# Antibody Fv mutations at the interface with a DUF503 domain-containing protein

Target, a DUF503 domain-containing protein: MALGYVGVLTVRLEMPWVSNLKEKRALVRPVVERLKVRFPLTVARLDGLDAHDWEVIGVATISNDYQWVEETLKMAADYIAAEGPYRVAEESVEITVLGDGEELDEDDEE

Starting Fv, numbered sequentially along each chain: VH: EVQLQQSGAELVRAGSSVKMSCKASGYTFTDYDMNWVKQRPGQGLEWIGYIDPDNGDTKYNEKFKGKTTLTVDKSSSTAYMQLRSLTSEDSAVYFCARTPPYRTPGSDSYWGQGTTLTVSS VL: DIQMTQTTSSLSASLGDRVTISCRASQDIERFVNWYQQKPDGTVSLLIYYASYLKSGVPSRFSGSGSGTDYSLTISNLEQEDIATYFCQQDLDVSWTFGGGTKLEIK

The predicted pose of the binder on its target:
């Protein structure tokens, strides 16, 4: 029984002109907060939390529709790239299947 | 296949009311919002409002509040728009168009063929 | 309300041309813009969503671009079937607003 799909986008942001953590947060946080309002997804900071000039952001969504997950994450990546002053250095998408196919086992005692 | 079949052209007198329909097929009617759009001859498109067929909730463009009532009949998968106190400015083509109940940037919209309303004095 | 402005109300071009139709929003709409084609018979179809994403089944000669307040629809290699009126629409707010339309004619 297929339950659905979980998609995760990871994006590395770089802002070499930034010199402290408060400045980095001011560049990144508004885009992240708008992203969560505009799309049905969640966002987390994954790496570079103590660095002043880079950060890795994770974005996740879930649906019973594989192509919907894939497209939503693609649009989220485009949004991140378009809506902030940093550079998008790296991005990747991983989609995980939840559950198995339409396989039924009507007799488990054998 | 998704289809939105709108009712036929209407010729009505000023001051009266009209109710037009949009019959949906090829999808689960209650899963998608139904929008209505007005187009006067030679002019652009103007959003009227939407209705959530699942619970009947509506949102209207402020310009059309008091002019317009949106309703649905779940059993026939049909959305309705009533216009009241008709004037010549209500003469237009009216479209229905479906969308999901929440913002998703990739969602397809499907439009009906339009209903032409002519208001005579 | 977010206003959408298409300053060109009509445009004439030759078969095979590249045409660009512009649309400006009264505020940053964060690429939440759709483009629609209305054929002469009145039929309305979605072409482009989220500024640059092509709806399935739409010919690849159509493309969209832009950011912030300025957006455009480009038709390369214009064909007879592209005679239509083209509308932009903001999709940032649940209260849709449309541009005034640009009518495309073949000369």
């Amino acid at each position: 029984m297929a339950l659905g799909y979980v998609g995760v986008l990871t994006v590395r942001l770089e802002m070499p002109w930034v010199s402290n953590l408060k400045e980095k947060r001011a560049l990144v946080r508004p885009v992240v907060e708008r992203l969560k309002v505009r799309f049905p997804l969640t966002v987390a900071r994954l790496d570079g939390l103590d660095a002043h000039d880079w950060e890795v952001i994770g974005v996740a969504t879930i649906s019973n529709d594989y192509q919907w997950v894939e497209e939503t994450l693609k649009m989220a990546a485009d949004y991140i790239a378009a809506e902030g002053p940093y550079r998008v250095a790296e991005e990747s998408v991983e989609i995980t299947v939840l559950g198995d196919g339409e396989e039924l086992d009507e007799d488990d005692e054998e | 296949e998704v289809q939105l079949q709108q009712s036929g052209a209407e010729l009505v007198r000023a001051g009266s009311s009209v109710k037009m329909s949009c019959k949906a097929s090829g999808y689960t009617f209650t899963d998608y919002d139904m929008n209505w759009v007005k187009q006067r001859p030679g002019q652009g498109l103007e959003w009227i409002g939407y209705i959530d067929p699942d619970n009947g909730d509506t949102k209207y463009n402020e310009k059309f509040k008091g002019k317009t009532t949106l309703t649905v009949d779940k059993s026939s998968s049909t959305a309705y728009m009533q216009l009241r106190s008709l004037t010549s400015e209500d003469s237009a083509v009216y479209f229905c168009a479906r969308t999901p109940p929440y913002r998703t940037p990739g969602s397809d919209s499907y439009w009906g063929q339009g209903t032409t309303l002519t208001v005579s004095s | 309300d977010i206003q959408m402005t298409q300053t060109t109300s009509s445009l004439s071009a030759s078969l095979g041309d590249r045409v660009t139709i512009s649309c400006r929003a009264s505020q940053d709409i964060e690429r939440f813009v759709n483009w629609y084609q209305q054929k002469p018979d009145g039929t309305v179809s979605l072409l482009i969503y989220y500024a640059s994403y092509l709806k399935s089944g739409v010919p690849s000669r159509f493309s969209g671009s832009g950011s912030g307040t300025d957006y455009s629809l480009t038709i390369s290699n214009l064909e007879q079937e592209d005679i239509a009126t083209y509308f932009c629409q903001q999709d940032l707010d649940v209260s849709w607003t449309f541009g005034g339309g640009t009518k495309l004619e073949i000369k």

All structures and binding changes described here are computational predictions, not experimental observations.

## Trial 1: Tyrosine in place of heavy-chain Arg103

In the starting design, Arg103 of CDR-H3 only grazed the target's Arg38 and Pro40. Modelling tyrosine here suggested better binding, and the variant became the parent, the design on which further mutations were made and judged.

Tyr103 packed against target Phe39 and formed a main-chain-to-main-chain hydrogen bond with Arg38. Light-chain contacts shifted too: Phe32 reached target Arg34 and the Asp91 backbone bonded to Arg38, while Glu30 and Leu92 lost their contacts with Arg38. An uncharged ring probably suited this aromatic and positively charged patch better than another arginine.

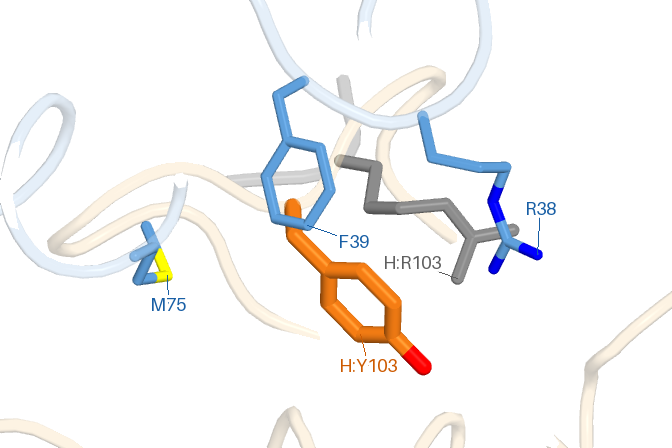
Tyrosine (orange) in place of heavy-chain Arg103 (gray), with target Arg38, Phe39 and Met75 in blue. Dashes in these pictures mark polar contacts in a single prediction; a bond that most other predictions lack is treated as absent in the text.

## Trial 2: Arginine in place of light-chain Tyr53

Tyr53 of CDR-L2 lay against target Glu71 and Met75 and hydrogen-bonded to Asp78 and the Met75 backbone. According to the prediction, arginine made the binder worse at holding the target, and the parent was kept.

Arg53 still touched Met75 and formed a salt bridge with Asp78, but lost the Glu71 contact and the backbone bond. An exposed ion pair apparently could not replace tyrosine's combination of packing and hydrogen bonding.

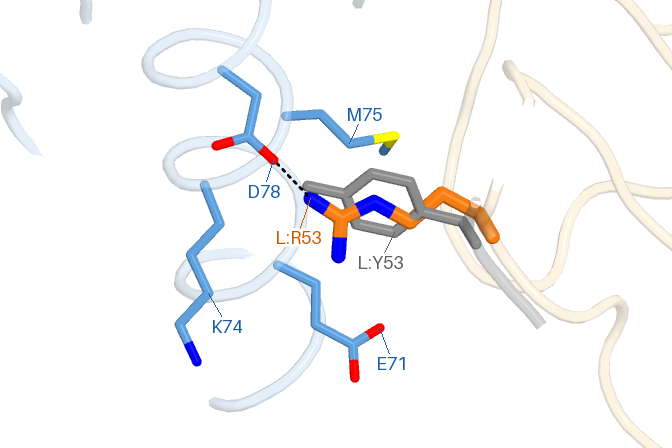
Arginine in place of light-chain Tyr53, with target Glu71, Lys74, Met75 and Asp78.

## Trial 3: Asparagine in place of heavy-chain Tyr102

Tyr102 of CDR-H3 covered the target stretch of Val37, Arg38, Phe39 and Pro40. With asparagine, predicted affinity decreased relative to the parent, and the mutation was dropped.

Asn102 merely brushed Val37 and Arg38. It was probably too small and polar to cover this largely hydrophobic surface.

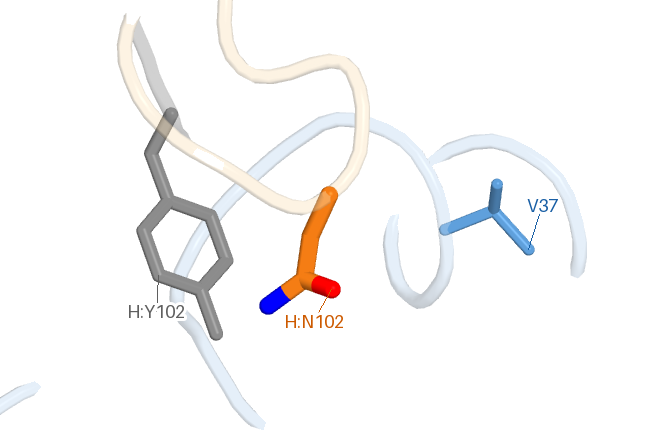
Asparagine in place of heavy-chain Tyr102, near target Val37, with the parent laid onto the new pose.

## Trial 4: Glutamate in place of light-chain Asp91

Asp91 of CDR-L3 held target Arg38 through both a salt bridge and a hydrogen bond from its own backbone. The glutamate variant was predicted to bind worse and was set aside.

The backbone bond survived, but the salt bridge did not. Since the charge was unchanged, the extra methylene probably put the carboxylate out of position. A salt bridge between light-chain Asp93 and target Arg34 also vanished, but it had done so in trials 2 and 3 as well, so its loss said little about this mutation.

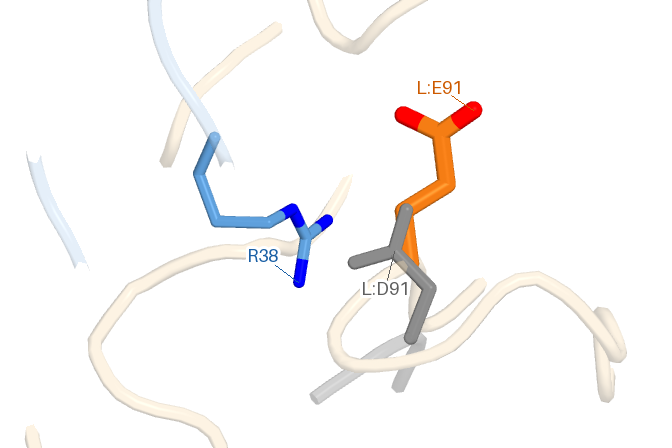
Glutamate in place of light-chain Asp91, with target Arg38.

## Trial 5: Tryptophan in place of heavy-chain Pro105

Pro105 of CDR-H3 nestled against Trp68, Glu71, Thr72 and Met75 on a target helix. Modelled binding strength for the tryptophan variant seemed lower than for the parent, which was retained.

Despite its size, Trp105 kept only the Trp68 contact. The site likely favored a compact ring, and proline's restricted backbone may also have helped shape the loop.

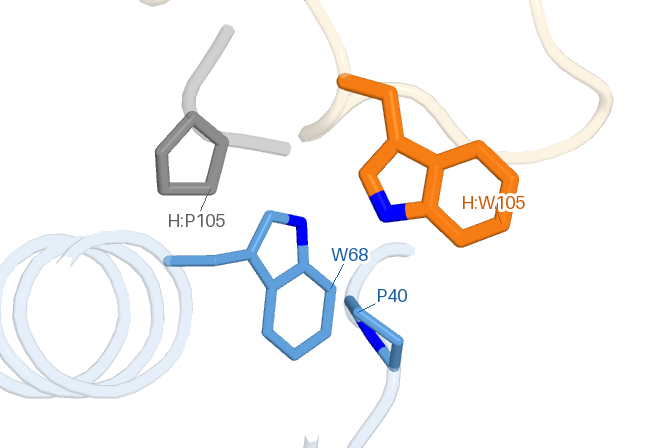
Tryptophan in place of heavy-chain Pro105, near target Pro40 and Trp68, with the parent laid onto the new pose.

## Trial 6: Asparagine in place of light-chain Tyr50

Tyr50 of CDR-L2 rested on a hydrophobic cluster formed by target Phe39, Met75 and Tyr79. The asparagine variant was expected to lose a great deal of affinity and was discarded.

Asn50 reached only Met75, and light-chain Tyr53 lost its bond to the Met75 backbone. The ring had probably both bridged the cluster and supported its neighbor, which a short amide could not do.

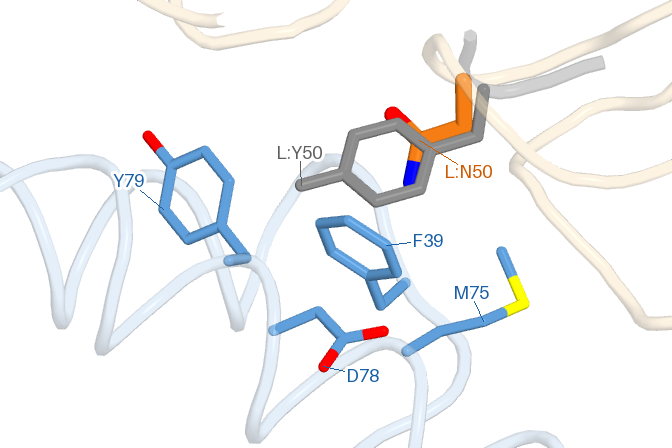
Asparagine in place of light-chain Tyr50, with target Phe39, Met75, Asp78 and Tyr79.

## Trial 7: Tyrosine in place of light-chain Phe32

Phe32 of CDR-L1 sat among target Arg34, Arg38, Phe39 and Tyr79. Modelling tyrosine here suggested far poorer binding, so phenylalanine stayed.

The variant could not be placed reliably on the target, leaving its contacts unknown. One possibility was that this enclosed site offered neither room nor a hydrogen-bond partner for the added hydroxyl.

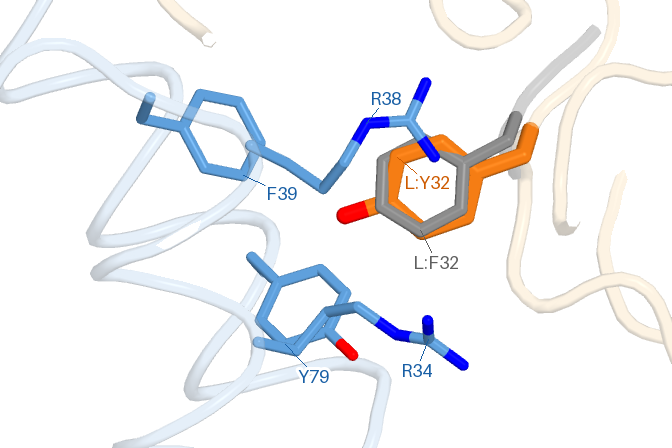
Tyrosine in place of light-chain Phe32, with target Arg34, Arg38, Phe39 and Tyr79 and the variant laid onto the parent's pose.

## Trial 8: Tyrosine in place of light-chain Asp91

Asp91 still provided its salt bridge and backbone hydrogen bond to target Arg38. According to the prediction, tyrosine weakened the binder's hold, and it was not kept.

Tyr91 made no consistent contact with the target. Light-chain Glu30 switched its salt bridge from target Arg34 to Arg38, while light-chain Phe32 and Tyr50 lost their packing on Arg34 and Tyr79, respectively. Together with trial 4, this suggested that position 91 needed both the charge and the short reach of aspartate.

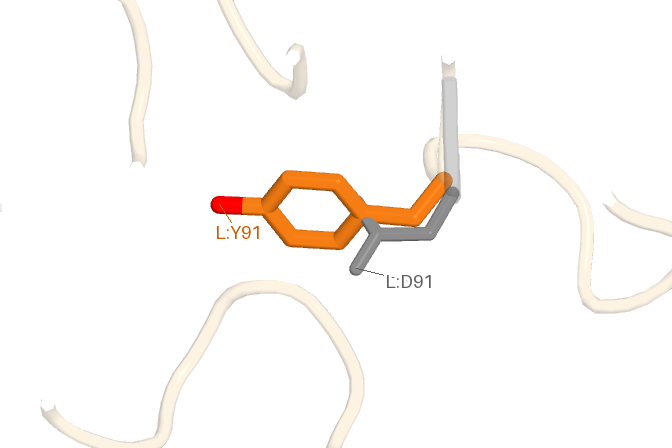
Tyrosine in place of light-chain Asp91, with the parent laid onto the new pose and no target residue close enough to be drawn.

## Trial 9: Valine in place of light-chain Glu30

Glu30 of CDR-L1 formed a salt bridge with target Arg34 and a hydrogen bond with Tyr79, but also pressed against the like-charged Glu83. With valine, predicted affinity increased, and this variant, still carrying heavy-chain Tyr103, became the parent.

Val30 packed against target Tyr79, Ala82 and Glu83. Beside it, light-chain Arg31 settled onto Asp78 and Ala82, forming a salt bridge with Asp78, and light-chain Asp28 no longer lay close to Glu83. Relief of charge repulsion and a closer nonpolar fit probably outweighed the lost polar bonds.

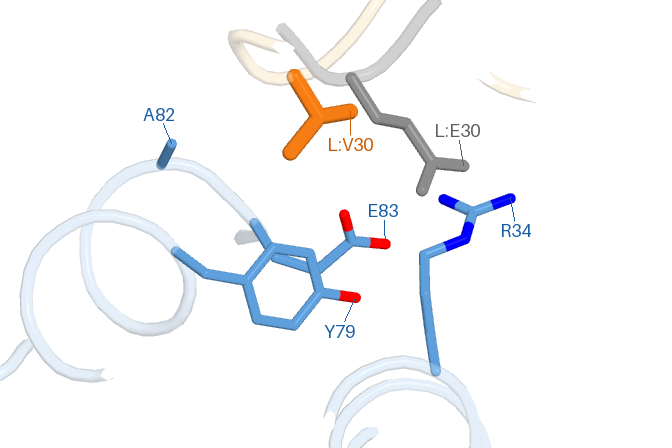
Valine in place of light-chain Glu30, with target Arg34, Tyr79, Ala82 and Glu83.

## Trial 10: Arginine in place of light-chain Tyr53

In the new parent, Tyr53 packed against target Lys74 and Met75 and kept its hydrogen bonds to Asp78 and the Met75 backbone. The arginine variant was predicted to bind much worse and was rejected.

Arg53 again touched Met75 and paired with Asp78, giving up tyrosine's other contacts. This time light-chain Arg31 also lost its hold on Asp78. Competition between the two arginines for one carboxylate may explain why the penalty was larger than in trial 2.

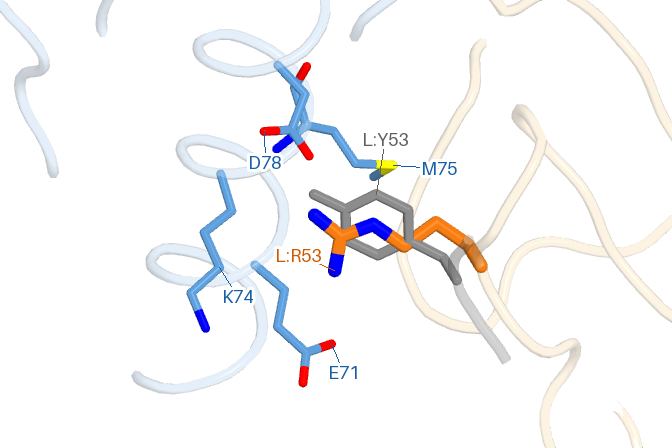
Arginine in place of light-chain Tyr53 in the Val30 parent, with target Glu71, Lys74, Met75 and Asp78.

## Trial 11: Phenylalanine in place of heavy-chain Pro105

Pro105 remained in contact with target Trp68, Glu71, Thr72 and Met75. Computed binding strength for the phenylalanine variant seemed far lower than for the parent, so proline was retained.

Phe105 touched Trp68 and Glu71 but missed Thr72 and Met75. Heavy-chain Tyr102 also slipped off target Val37, and light-chain Leu92 off Arg34. Like tryptophan, the bulky ring probably prevented the loop from seating closely.

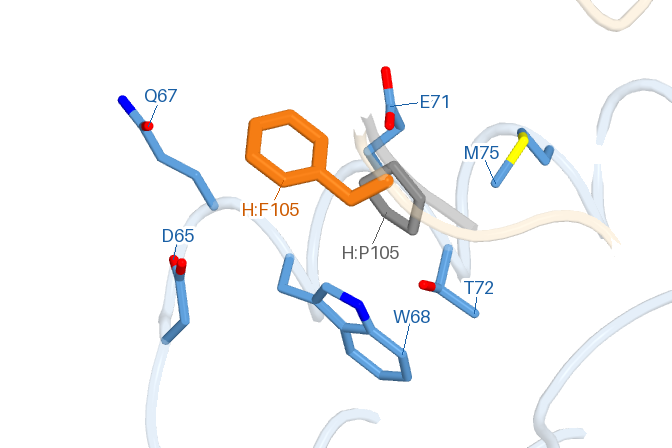
Phenylalanine in place of heavy-chain Pro105, with target Trp68, Glu71, Thr72 and Met75 among the residues drawn.

## Trial 12: Lysine in place of light-chain Val30

Val30 fitted against target Tyr79, Ala82 and Glu83. The lysine variant was expected to lose much affinity, and the parent stood.

Lys30 made only glancing contact with Arg34, Tyr79 and Glu83, with no salt bridge, and light-chain Arg31 stopped packing on target Asp78. With Arg34 and Glu83 both nearby, either charge at position 30 faced a like-charged neighbor, which may be why neutral valine fared best.

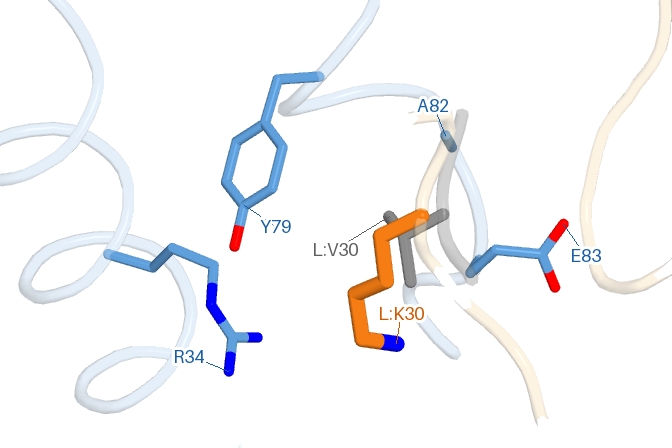
Lysine in place of light-chain Val30, with target Arg34, Tyr79, Ala82 and Glu83.

## Trial 13: Asparagine in place of heavy-chain Tyr102

In this parent too, Tyr102 spanned target Val37 through Pro40. Modelling asparagine here suggested far poorer binding, and it was not adopted.

Asn102 again only skimmed Val37 and Arg38. In addition, heavy-chain Tyr103 lost its bond to target Arg38 and its packing on Phe39, and heavy-chain Pro105 left Trp68. The side chain at position 102 thus appeared to help anchor the rest of CDR-H3.

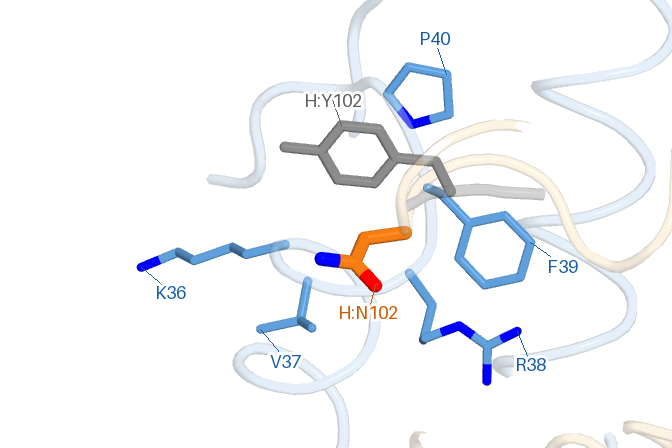
Asparagine in place of heavy-chain Tyr102 in the Val30 parent, with target Lys36 through Pro40.

## Trial 14: Asparagine in place of heavy-chain Thr104

Thr104 of CDR-H3 made only light contact with target Pro40, Trp68 and Met75. According to the prediction, asparagine made the binder far worse at holding the target, so threonine was kept.

Asn104 had no stable target contact. Heavy-chain Tyr102 lost its packing on target Phe39, while light-chain Arg31 and Phe32 lost theirs on Asp78 and Arg34, respectively. Threonine's own contacts did not explain so large an effect; its β-branched side chain may have helped set the loop's shape.

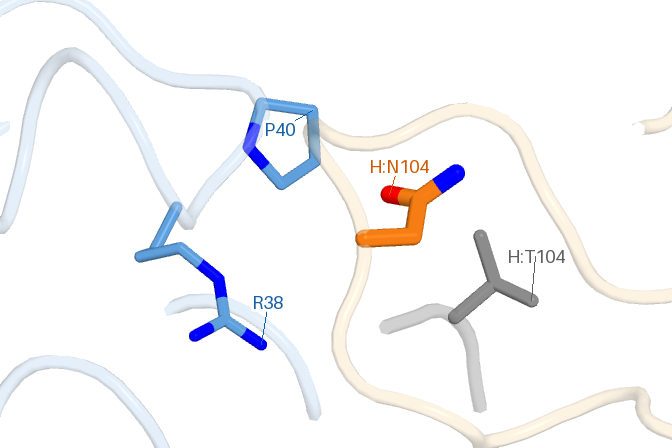
Asparagine in place of heavy-chain Thr104, near target Arg38 and Pro40, with the parent laid onto the new pose.

## Trial 15: Isoleucine in place of heavy-chain Tyr102

The Tyr102 ring lay across target Val37, Arg38, Phe39 and Pro40. With isoleucine, predicted affinity was roughly maintained, and the parent was left unchanged.

Ile102 missed Val37 but packed against Arg38, Phe39 and Pro40, while light-chain Tyr49 and Tyr53 gained contacts with target Glu71. Set beside the asparagine results, this suggested that hydrophobic bulk mattered more here than an aromatic ring or a hydroxyl.

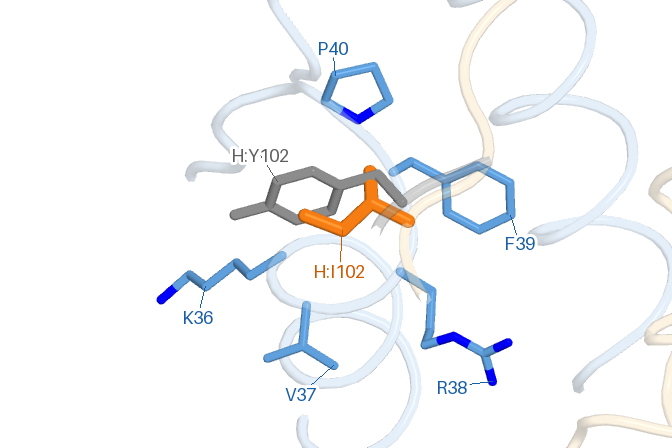
Isoleucine in place of heavy-chain Tyr102, with target Lys36 through Pro40.

## The final design

The best design came from trial 9 and carried tyrosine in place of heavy-chain Arg103 and valine in place of light-chain Glu30. It was predicted to bind far better than the starting Fv, and its interface was modelled with confidence.

Final sequence: VH: EVQLQQSGAELVRAGSSVKMSCKASGYTFTDYDMNWVKQRPGQGLEWIGYIDPDNGDTKYNEKFKGKTTLTVDKSSSTAYMQLRSLTSEDSAVYFCARTPPYYTPGSDSYWGQGTTLTVSS VL: DIQMTQTTSSLSASLGDRVTISCRASQDIVRFVNWYQQKPDGTVSLLIYYASYLKSGVPSRFSGSGSGTDYSLTISNLEQEDIATYFCQQDLDVSWTFGGGTKLEIK

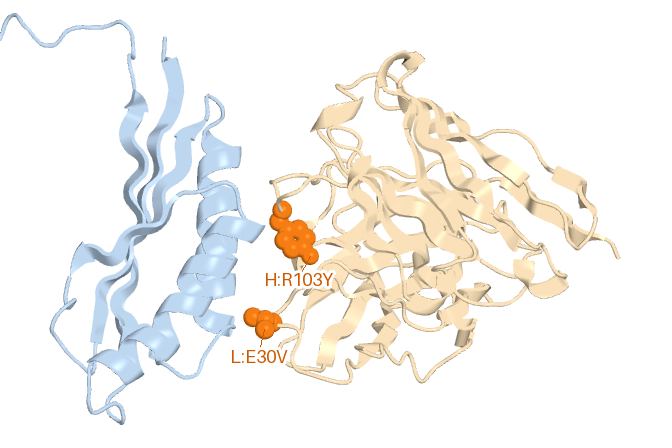
The final complex, with the target pale blue, the binder pale orange and the mutated side chains, heavy-chain Tyr103 and light-chain Val30, as orange spheres.

## What the target wants from a binder

The predictions favored nonpolar cover over target Val37 through Pro40, Met75 and Tyr79. On the heavy chain, this meant a large hydrophobe at 102 (tyrosine or isoleucine), tyrosine at 103 and compact proline at 105, with threonine retained at 104. On the light chain, it meant phenylalanine at 32, tyrosines at 50 and 53, and a small neutral residue such as valine at 30. The favored design also paired light-chain Asp91 with target Arg38 and light-chain Arg31 with target Asp78, although Arg31 itself was never varied.

In the heavy chain, the predictions disfavored asparagine at 102 or 104 and large aromatics at 105. In the light chain, they disfavored either charge at 30, a hydroxyl on the ring at 32, a short polar residue at 50, arginine at 53 and longer side chains at 91. Overall, they favored close fit over additional salt bridges.